# Side-chain swaps in a minibinder against a RelE/ParE toxin

The target was a RelE/ParE family toxin from a type II toxin-antitoxin system of Roseateles.

Target sequence: MRFALSTQAFHDLAAILDRIRAENPLAAERYGRLFRRTFGTLAAMPGIGTRADGAGTLEFTFQRNYRIVYRPAGSTIWITRVVHVARMRSHALGSG

Starting minibinder: DRLEREFEERRAEVERIFRLMGDVEFTLEARPVLSGGSRRVIFTLKLRDDDGTVTEVIVELPLR

Folding the sequences together gives this model.
């Protein structure tokens, strides 16, 4: 199976893992493995994502805080973004 | 010379990130590309998991 990271997606991933590593190096390794396996799963089963914009772009939420944006292209998926998404739009919204 | 330094920086960046992605053995090949008036490098990695599964990963990065 095969996946590709666009320039932006690679930099997104690098920034995420580096931020995690600054807090806890072992967590960064754990998340690194989880991202890798998730990308592989998406490459094998691209249809588990949901439509992002209706133009062949899909998204998959990973660990409730990360959105992986990708598109299938033949036997390869192209990961275009990895976005850190606040689980809630802040506690201010949750406190109501 | 300058181009070689930029290439090695990109290679080092890719290797560093994929080392964080776990205890998988990988090989990395790089191919420079001139496309659309810009220079880029395409890294192809082959990652071998514990169960013997090989995943091919492509990373495309710009060169200056």
């Amino acid at each position: 199976m095969r996946f590709a990271l666009s320039t932006q997606a690679f930099h997104d991933l690098a920034a995420i893992l580096d931020r995690i590593r600054a807090e806890n190096p072992l967590a960064a390794e754990r998340y690194g493995r989880l991202f890798r396996r998730t990308f592989g799963t998406l490459a094998a089963m691209p249809g588990i994502g949901t439509r992002a914009d209706g133009a062949g772009t899909l998204e998959f939420t990973f660990q409730r805080n990360y959105r992986i944006v990708y598109r299938p292209a033949g036997s390869t998926i192209w990961i275009t973004r990895v976005v850190h998404v606040a689980r809630m739009r802040s506690h201010a919204l949750g406190s109501g | 010379d300058r181009l070689e330094r930029e290439f090695e920086e990109r290679r080092a960046e890719v290797e560093r990130i994929f080392r964080l992605m776990g205890d998988v053995e990988f090989t990395l090949e790089a191919r420079p590309v001139l496309s659309g008036g810009s220079r880029r490098v395409i890294f192809t990695l082959k990652l071998r998991d514990d169960d013997g599964t090989v995943t091919e990963v492509i990373v495309e990065l710009p060169l200056r």

Every structure and binding outcome described here came from computational prediction, not from measurement.

## Round 1: L47E

L47E was predicted to impair binding. Leu47, on the binder's second strand, had rested against the target's Arg36. Glutamate kept that contact and added a salt bridge, but the binder's Met21 and Thr55 lost touch with target Phe35 and Met1, respectively. Placing a charge in a partly sheltered spot may have cost more than the bridge repaid. The starting design remained the current lead.

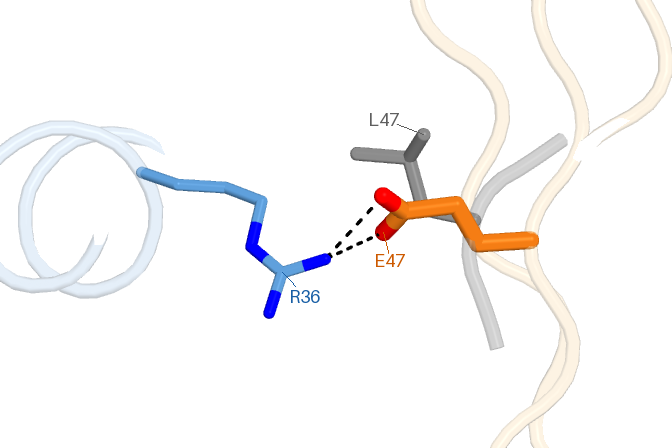
L47E beside target Arg36, with the old side chain in gray, the new one in orange and the target in blue. The close-ups each come from a single predicted structure, whose polar contacts are dashed; a bond that most other predictions lack is treated as absent in the text.

## Round 2: D1S/I17L/L20A

Together, D1S/I17L/L20A were predicted to stabilize the complex, and this variant became the current lead. On the binder's first helix, Leu17 kept isoleucine's contacts with target Phe10 and Ala14 and also reached Leu13. Binder Leu20 had leaned on the target's Leu17, whereas the smaller alanine only grazed that area. The binder's Arg40 gained a hydrogen bond to target Thr7, while position 1 made no lasting contact in either form. A better hydrophobic fit at binder position 17 is a plausible cause, though no swap was tested alone.

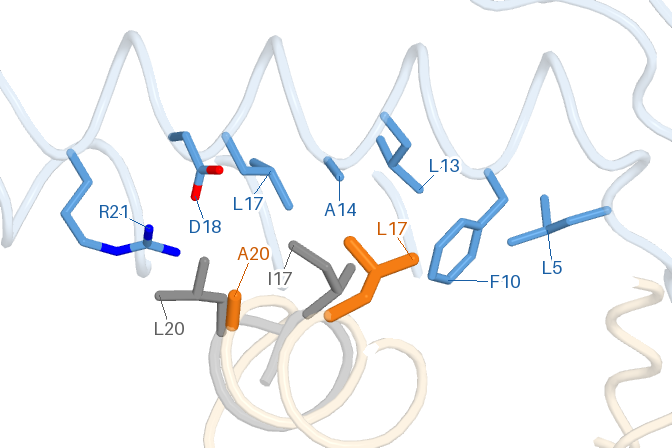
I17L and L20A among target residues including Phe10, Leu13, Ala14 and Leu17.

## Round 3: L28V

With L28V, predicted binding was essentially unchanged, and the swap was not kept. Neither side chain at this first-strand position engaged the target. The bond from binder Arg40 to target Thr7 disappeared, suggesting that it contributed little.

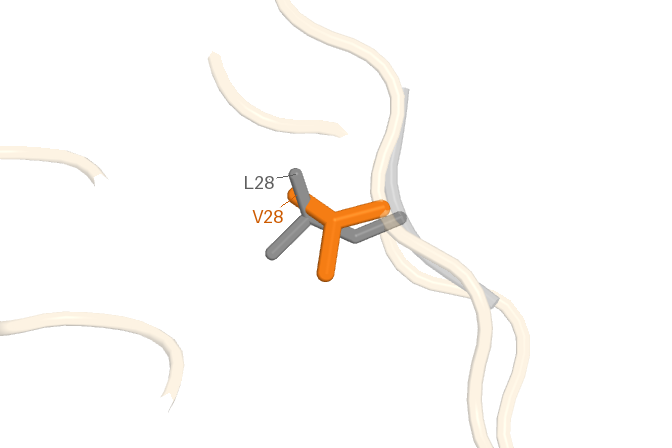
L28V, with no target residue near enough to be drawn.

## Round 4: L17Q/R40L/E56Q

The combination L17Q/R40L/E56Q was predicted to destabilize the complex. Binder Gln17 no longer reached target Leu13, Leu40 could not bond to target Thr7, and Gln56 gave up the salt bridge to target Arg2. The binder's Phe18 also lost target Leu5, and its Met21 lost target Phe35 and Phe39. New contacts elsewhere, including a salt bridge from binder Asp50 to target Arg37, did not compensate. A polar glutamine may have loosened the helix's hydrophobic face, but its share of the loss could not be separated out.

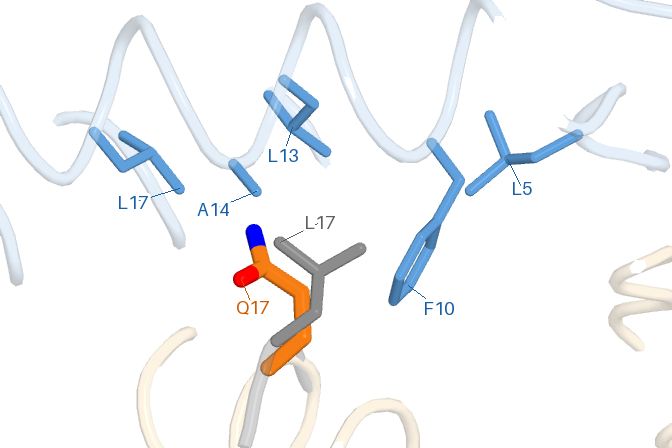
L17Q near target Phe10, Leu13 and Ala14.

## Round 5: E13S/V14I/V24E

E13S/V14I/V24E left the modelled complex about as stable as before, so the current lead stayed. On the binder's helix, Ser13 and Ile14 both still touched target Phe10. In the following loop, Glu24 lost valine's contact with target Arg36, while binder Asp23 formed a salt bridge to that arginine. Binder Met21 lost its backbone hydrogen bond to the same residue and its contact with target Phe35. These gains and losses may have offset one another.

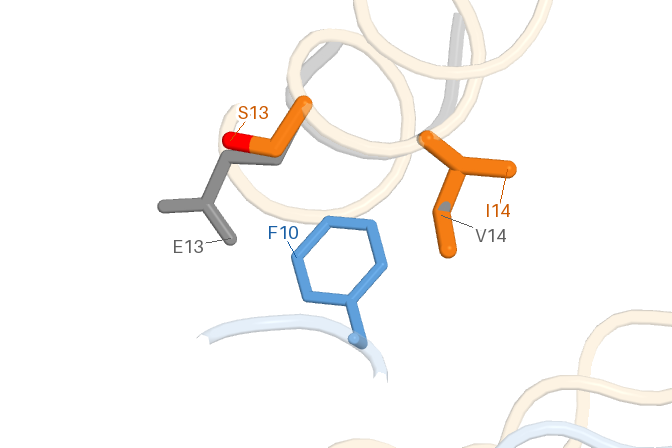
E13S and V14I around target Phe10.

## Round 6: A20L/E56D/E60D

A20L/E56D/E60D was predicted to neither improve nor impair binding, and was set aside. Restoring binder Leu20 brought back packing against target Leu17. On the binder's third strand, the shorter Asp56 lost the salt bridge to target Arg2 and the backbone bond to Met1. Binder Asp60 gained backbone pairing with target Leu5 and Thr7 and touched Trp78. In this combination, at least, the salt bridge appeared dispensable.

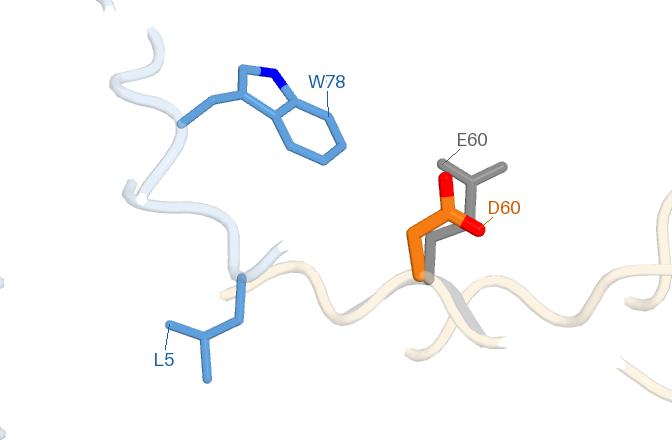
E60D with target Leu5 and Trp78.

## Round 7: A20L/L47M/I58D

Binding was predicted to be impaired by A20L/L47M/I58D. Binder Leu20 again met target Leu17, and Met47 preserved the contact with target Arg36. On the third strand, Asp58 kept the backbone bonds to target Phe3 and Leu5 but lost isoleucine's packing against Arg2. Aspartate is a poor strand former and offers little hydrophobic surface, making I58D the likeliest suspect, although it was not isolated.

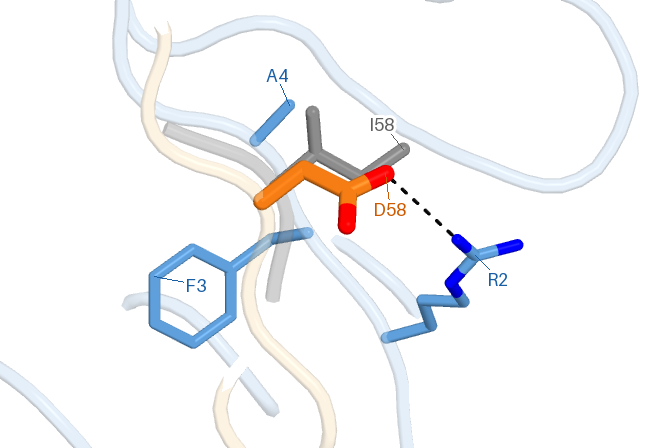
I58D across from target Arg2, Phe3 and Ala4.

## Round 8: E60Q

E60Q made no appreciable difference to predicted binding and was not adopted. Binder Gln60 added a contact with target Trp78 and retained the hydrogen bond to Thr7. That bond involved backbone atoms, which may explain why the side chain's charge mattered so little.

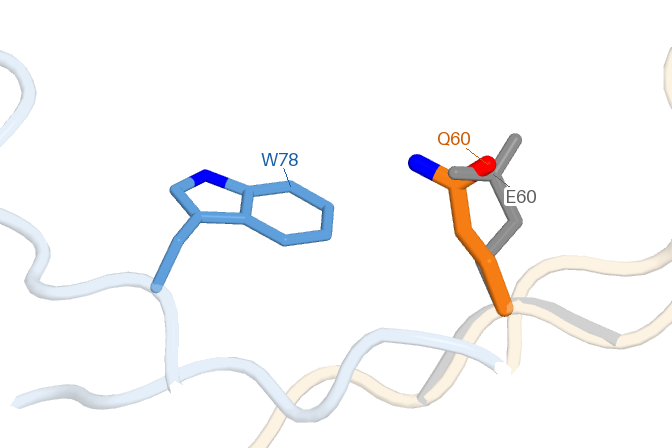
E60Q next to target Trp78.

## Round 9: F18S

The single swap F18S was predicted to destabilize the complex. Phe18 had reached from the binder's helix to target Leu5, whereas serine made no lasting contact. Binder Met21 also lost target Phe35 and Phe39. The large aromatic ring probably helped hold the helix in position as well as touching the target, a job that a small polar side chain could not do.

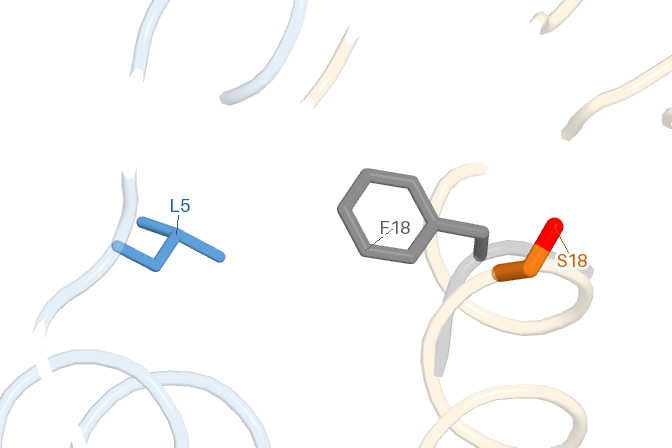
F18S facing target Leu5.

## Round 10: L47V

Predicted stability held steady with L47V, and the current lead was retained. The shorter valine only brushed target Arg36, so close packing between these two residues seemed unnecessary.

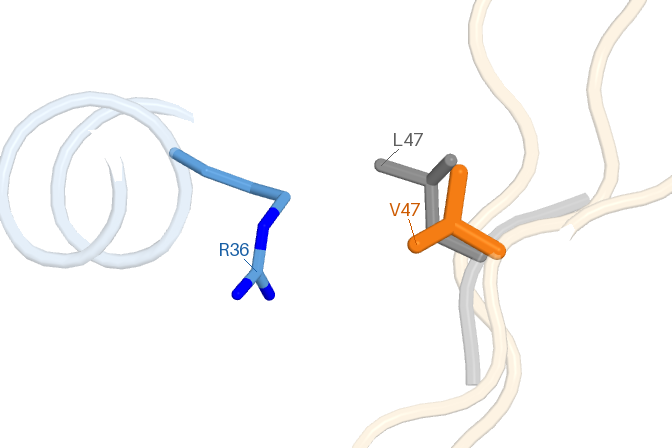
L47V near target Arg36.

## Round 11: R40Q

R40Q was predicted to be neutral for binding and was not carried forward. Glutamine on the binder's second strand dropped arginine's hydrogen bond to target Thr7. This was direct evidence that a bond can look useful in a model while adding little.

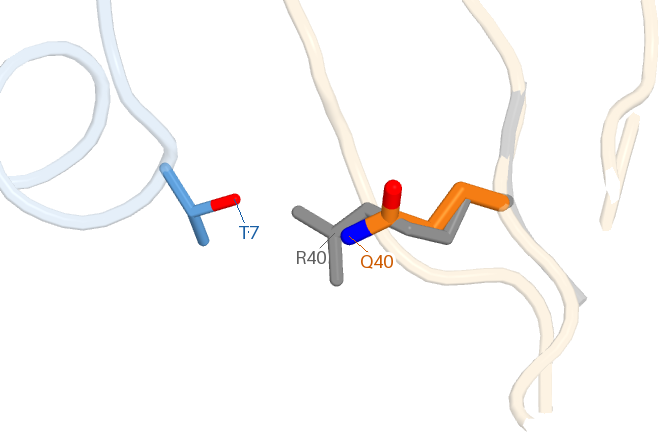
R40Q alongside target Thr7.

## Round 12: L47M

After L47M, the complex was predicted to be about as stable as with the current lead, which kept its place. Methionine lay against target Arg36 as leucine had, a conservative exchange of nonpolar side chains. This made L47M a less likely cause of the setback in round 7.

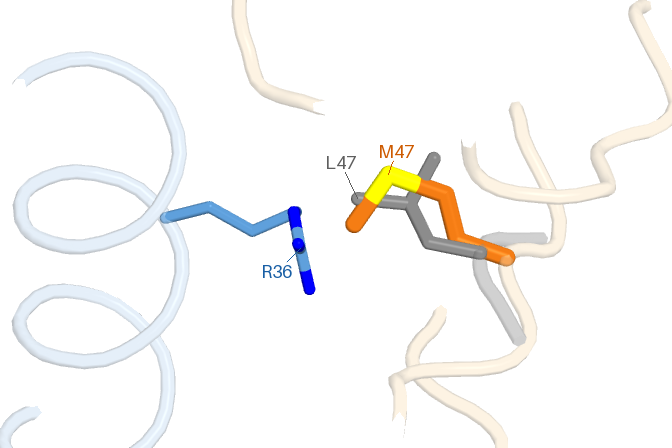
L47M beside target Arg36.

## Round 13: M21T

M21T had little effect on predicted binding and was not retained. At the end of the binder's helix, Met21 had touched target Leu13, Phe35, Arg36 and Phe39. Threonine touched only target Gly32 and Arg36, but kept the backbone hydrogen bond to the arginine and added another hydrogen bond to it, perhaps balancing the lost packing. Binder Phe18 also lost target Leu5, hinting that the harm from F18S went beyond that contact.

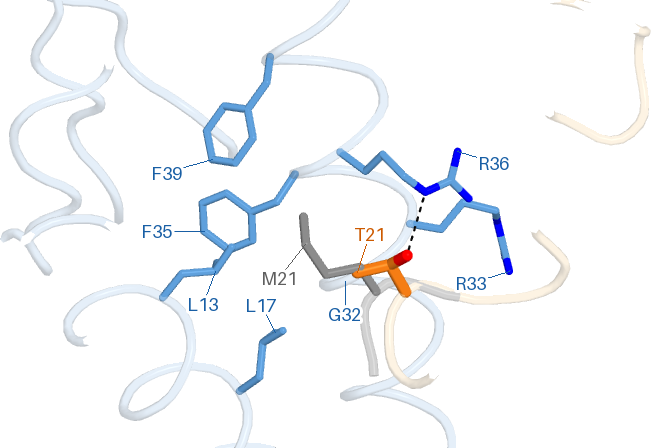
M21T among target residues including Gly32, Phe35, Arg36 and Phe39.

## Round 14: V14Y/M21Q/L61E

V14Y/M21Q/L61E was predicted to impair binding severely. The variant could not be placed reliably on the target, so its contacts were unknown. In the current lead, binder Val14 and Leu61 both touched target Phe10, and binder Met21 lay in a largely hydrophobic patch. Added bulk, polarity or charge could each have disrupted these sites.

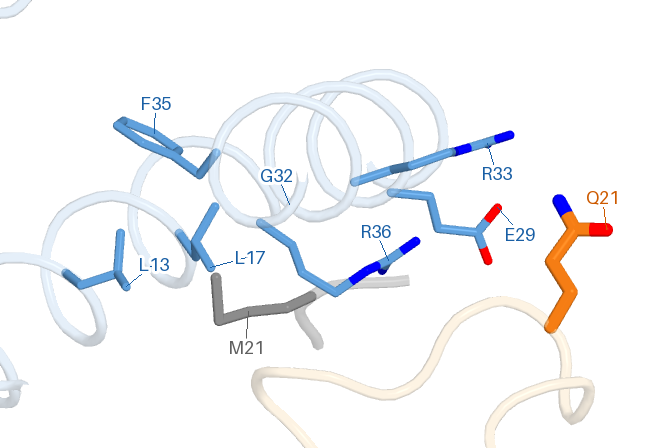
M21Q, with the variant laid onto the earlier design's pose, near target Leu13, Gly32, Phe35 and Arg36.

## Round 15: L47I

No real shift in binding was predicted for L47I, so leucine stayed. Isoleucine maintained the contact with target Arg36. Binder position 47 had now accepted valine, methionine and isoleucine but not glutamate, suggesting that nonpolar character mattered more than exact shape.

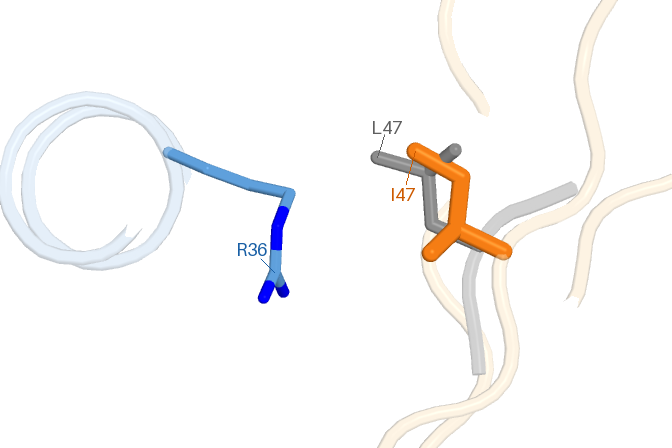
L47I next to target Arg36.

## Round 16: V57L

V57L was predicted to destabilize the complex greatly. Both valine and leucine on the binder's third strand touched target Phe3, so the contacts did not explain the result. One possibility is that compact, beta-branched valine suited the strand and a tight space that the longer leucine crowded.

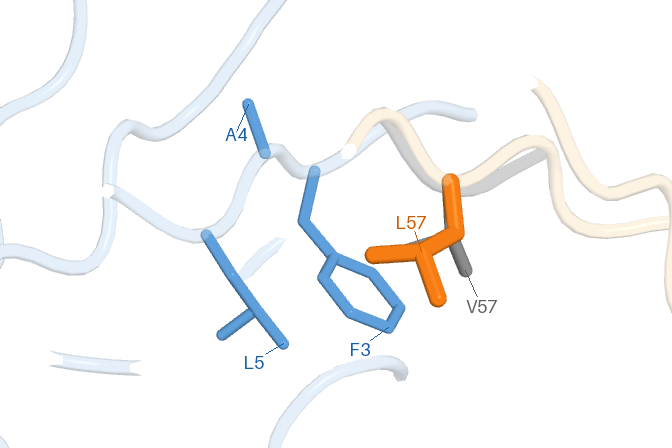
V57L opposite target Phe3, Ala4 and Leu5.

## Round 17: V14Y

On its own, V14Y was predicted to impair binding sharply, and no trustworthy bound arrangement emerged. Binder Val14 had sat against target Phe10. Isoleucine had been tolerated there in round 5, so the much larger tyrosine ring probably did not fit. This swap alone could account for round 14, though that did not clear the other two.

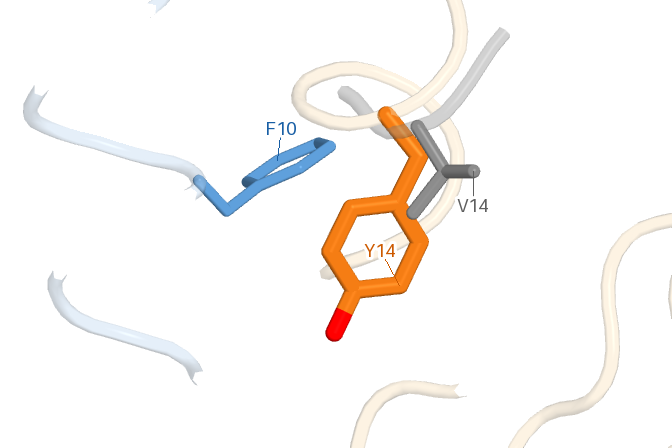
V14Y with target Phe10.

## Round 18: D23A

D23A was predicted to improve binding, and the variant became the current lead. Asp23, in the loop after the binder's helix, had made no lasting target contact, and alanine only skimmed target Arg36. However, neighboring binder Gly22 gained a backbone hydrogen bond to that arginine. Binder Met21 lost target Leu13, and binder Arg40 lost target Thr7. Removing the carboxylate may have let the loop settle with its backbone better placed against the target.

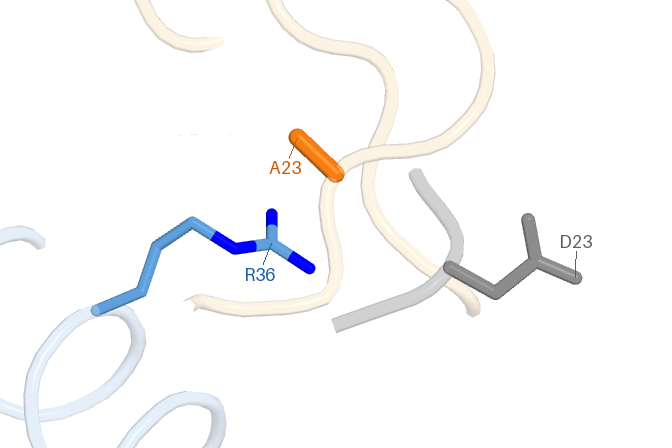
D23A near target Arg36, with the old binder laid onto the new pose.

## The final design

The best design overall carried D1S/I17L/L20A/D23A. Together these swaps were predicted to improve binding greatly over the start, and the interface was modelled with confidence.

Final sequence: SRLEREFEERRAEVERLFRAMGAVEFTLEARPVLSGGSRRVIFTLKLRDDDGTVTEVIVELPLR

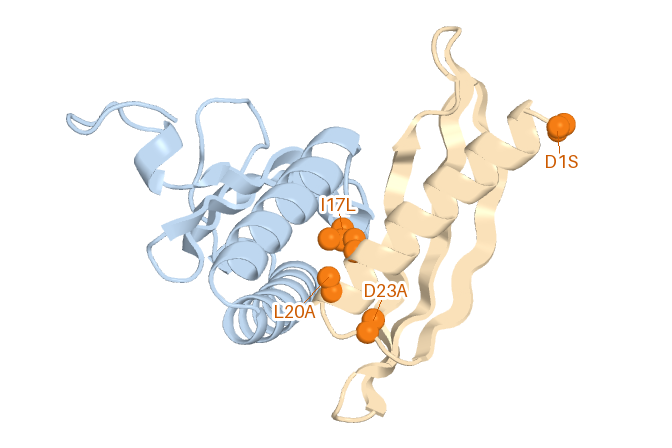
The whole final complex, with the target in pale blue, the binder in pale orange and the side chains changed from the start as orange spheres.

## What this target wants

The predictions favored a binder strand paired with the target's N-terminal strand. The backbones of binder Glu56, Ile58 and Glu60 bonded along target Met1, Phe3, Leu5 and Thr7, with binder Val57, Ile58, Val59 and Leu61 supplying hydrophobic packing. Valine was strongly preferred to leucine at position 57, whereas position 60 tolerated other polar side chains.

Beside that strand, the models favored a helix with a closely fitted nonpolar face: a compact residue at binder position 14 against target Phe10, leucine at 17 against target Phe10, Leu13 and Ala14, and phenylalanine at 18. Binder position 21 accepted methionine or threonine. Around target Arg36, the favored binder offered backbone hydrogen bonds from positions 21 and 22, alanine at 23, a salt bridge from Asp49 and a nonpolar side chain at 47.

The predictions argued against a bulky ring at binder position 14, a small polar residue at 18, glutamate at 47 and leucine at 57. Less certainly, they disfavored polar or charged residues at 17 and 58. Overall, they rewarded snug hydrophobic fit and backbone hydrogen bonding more consistently than extra side-chain salt bridges.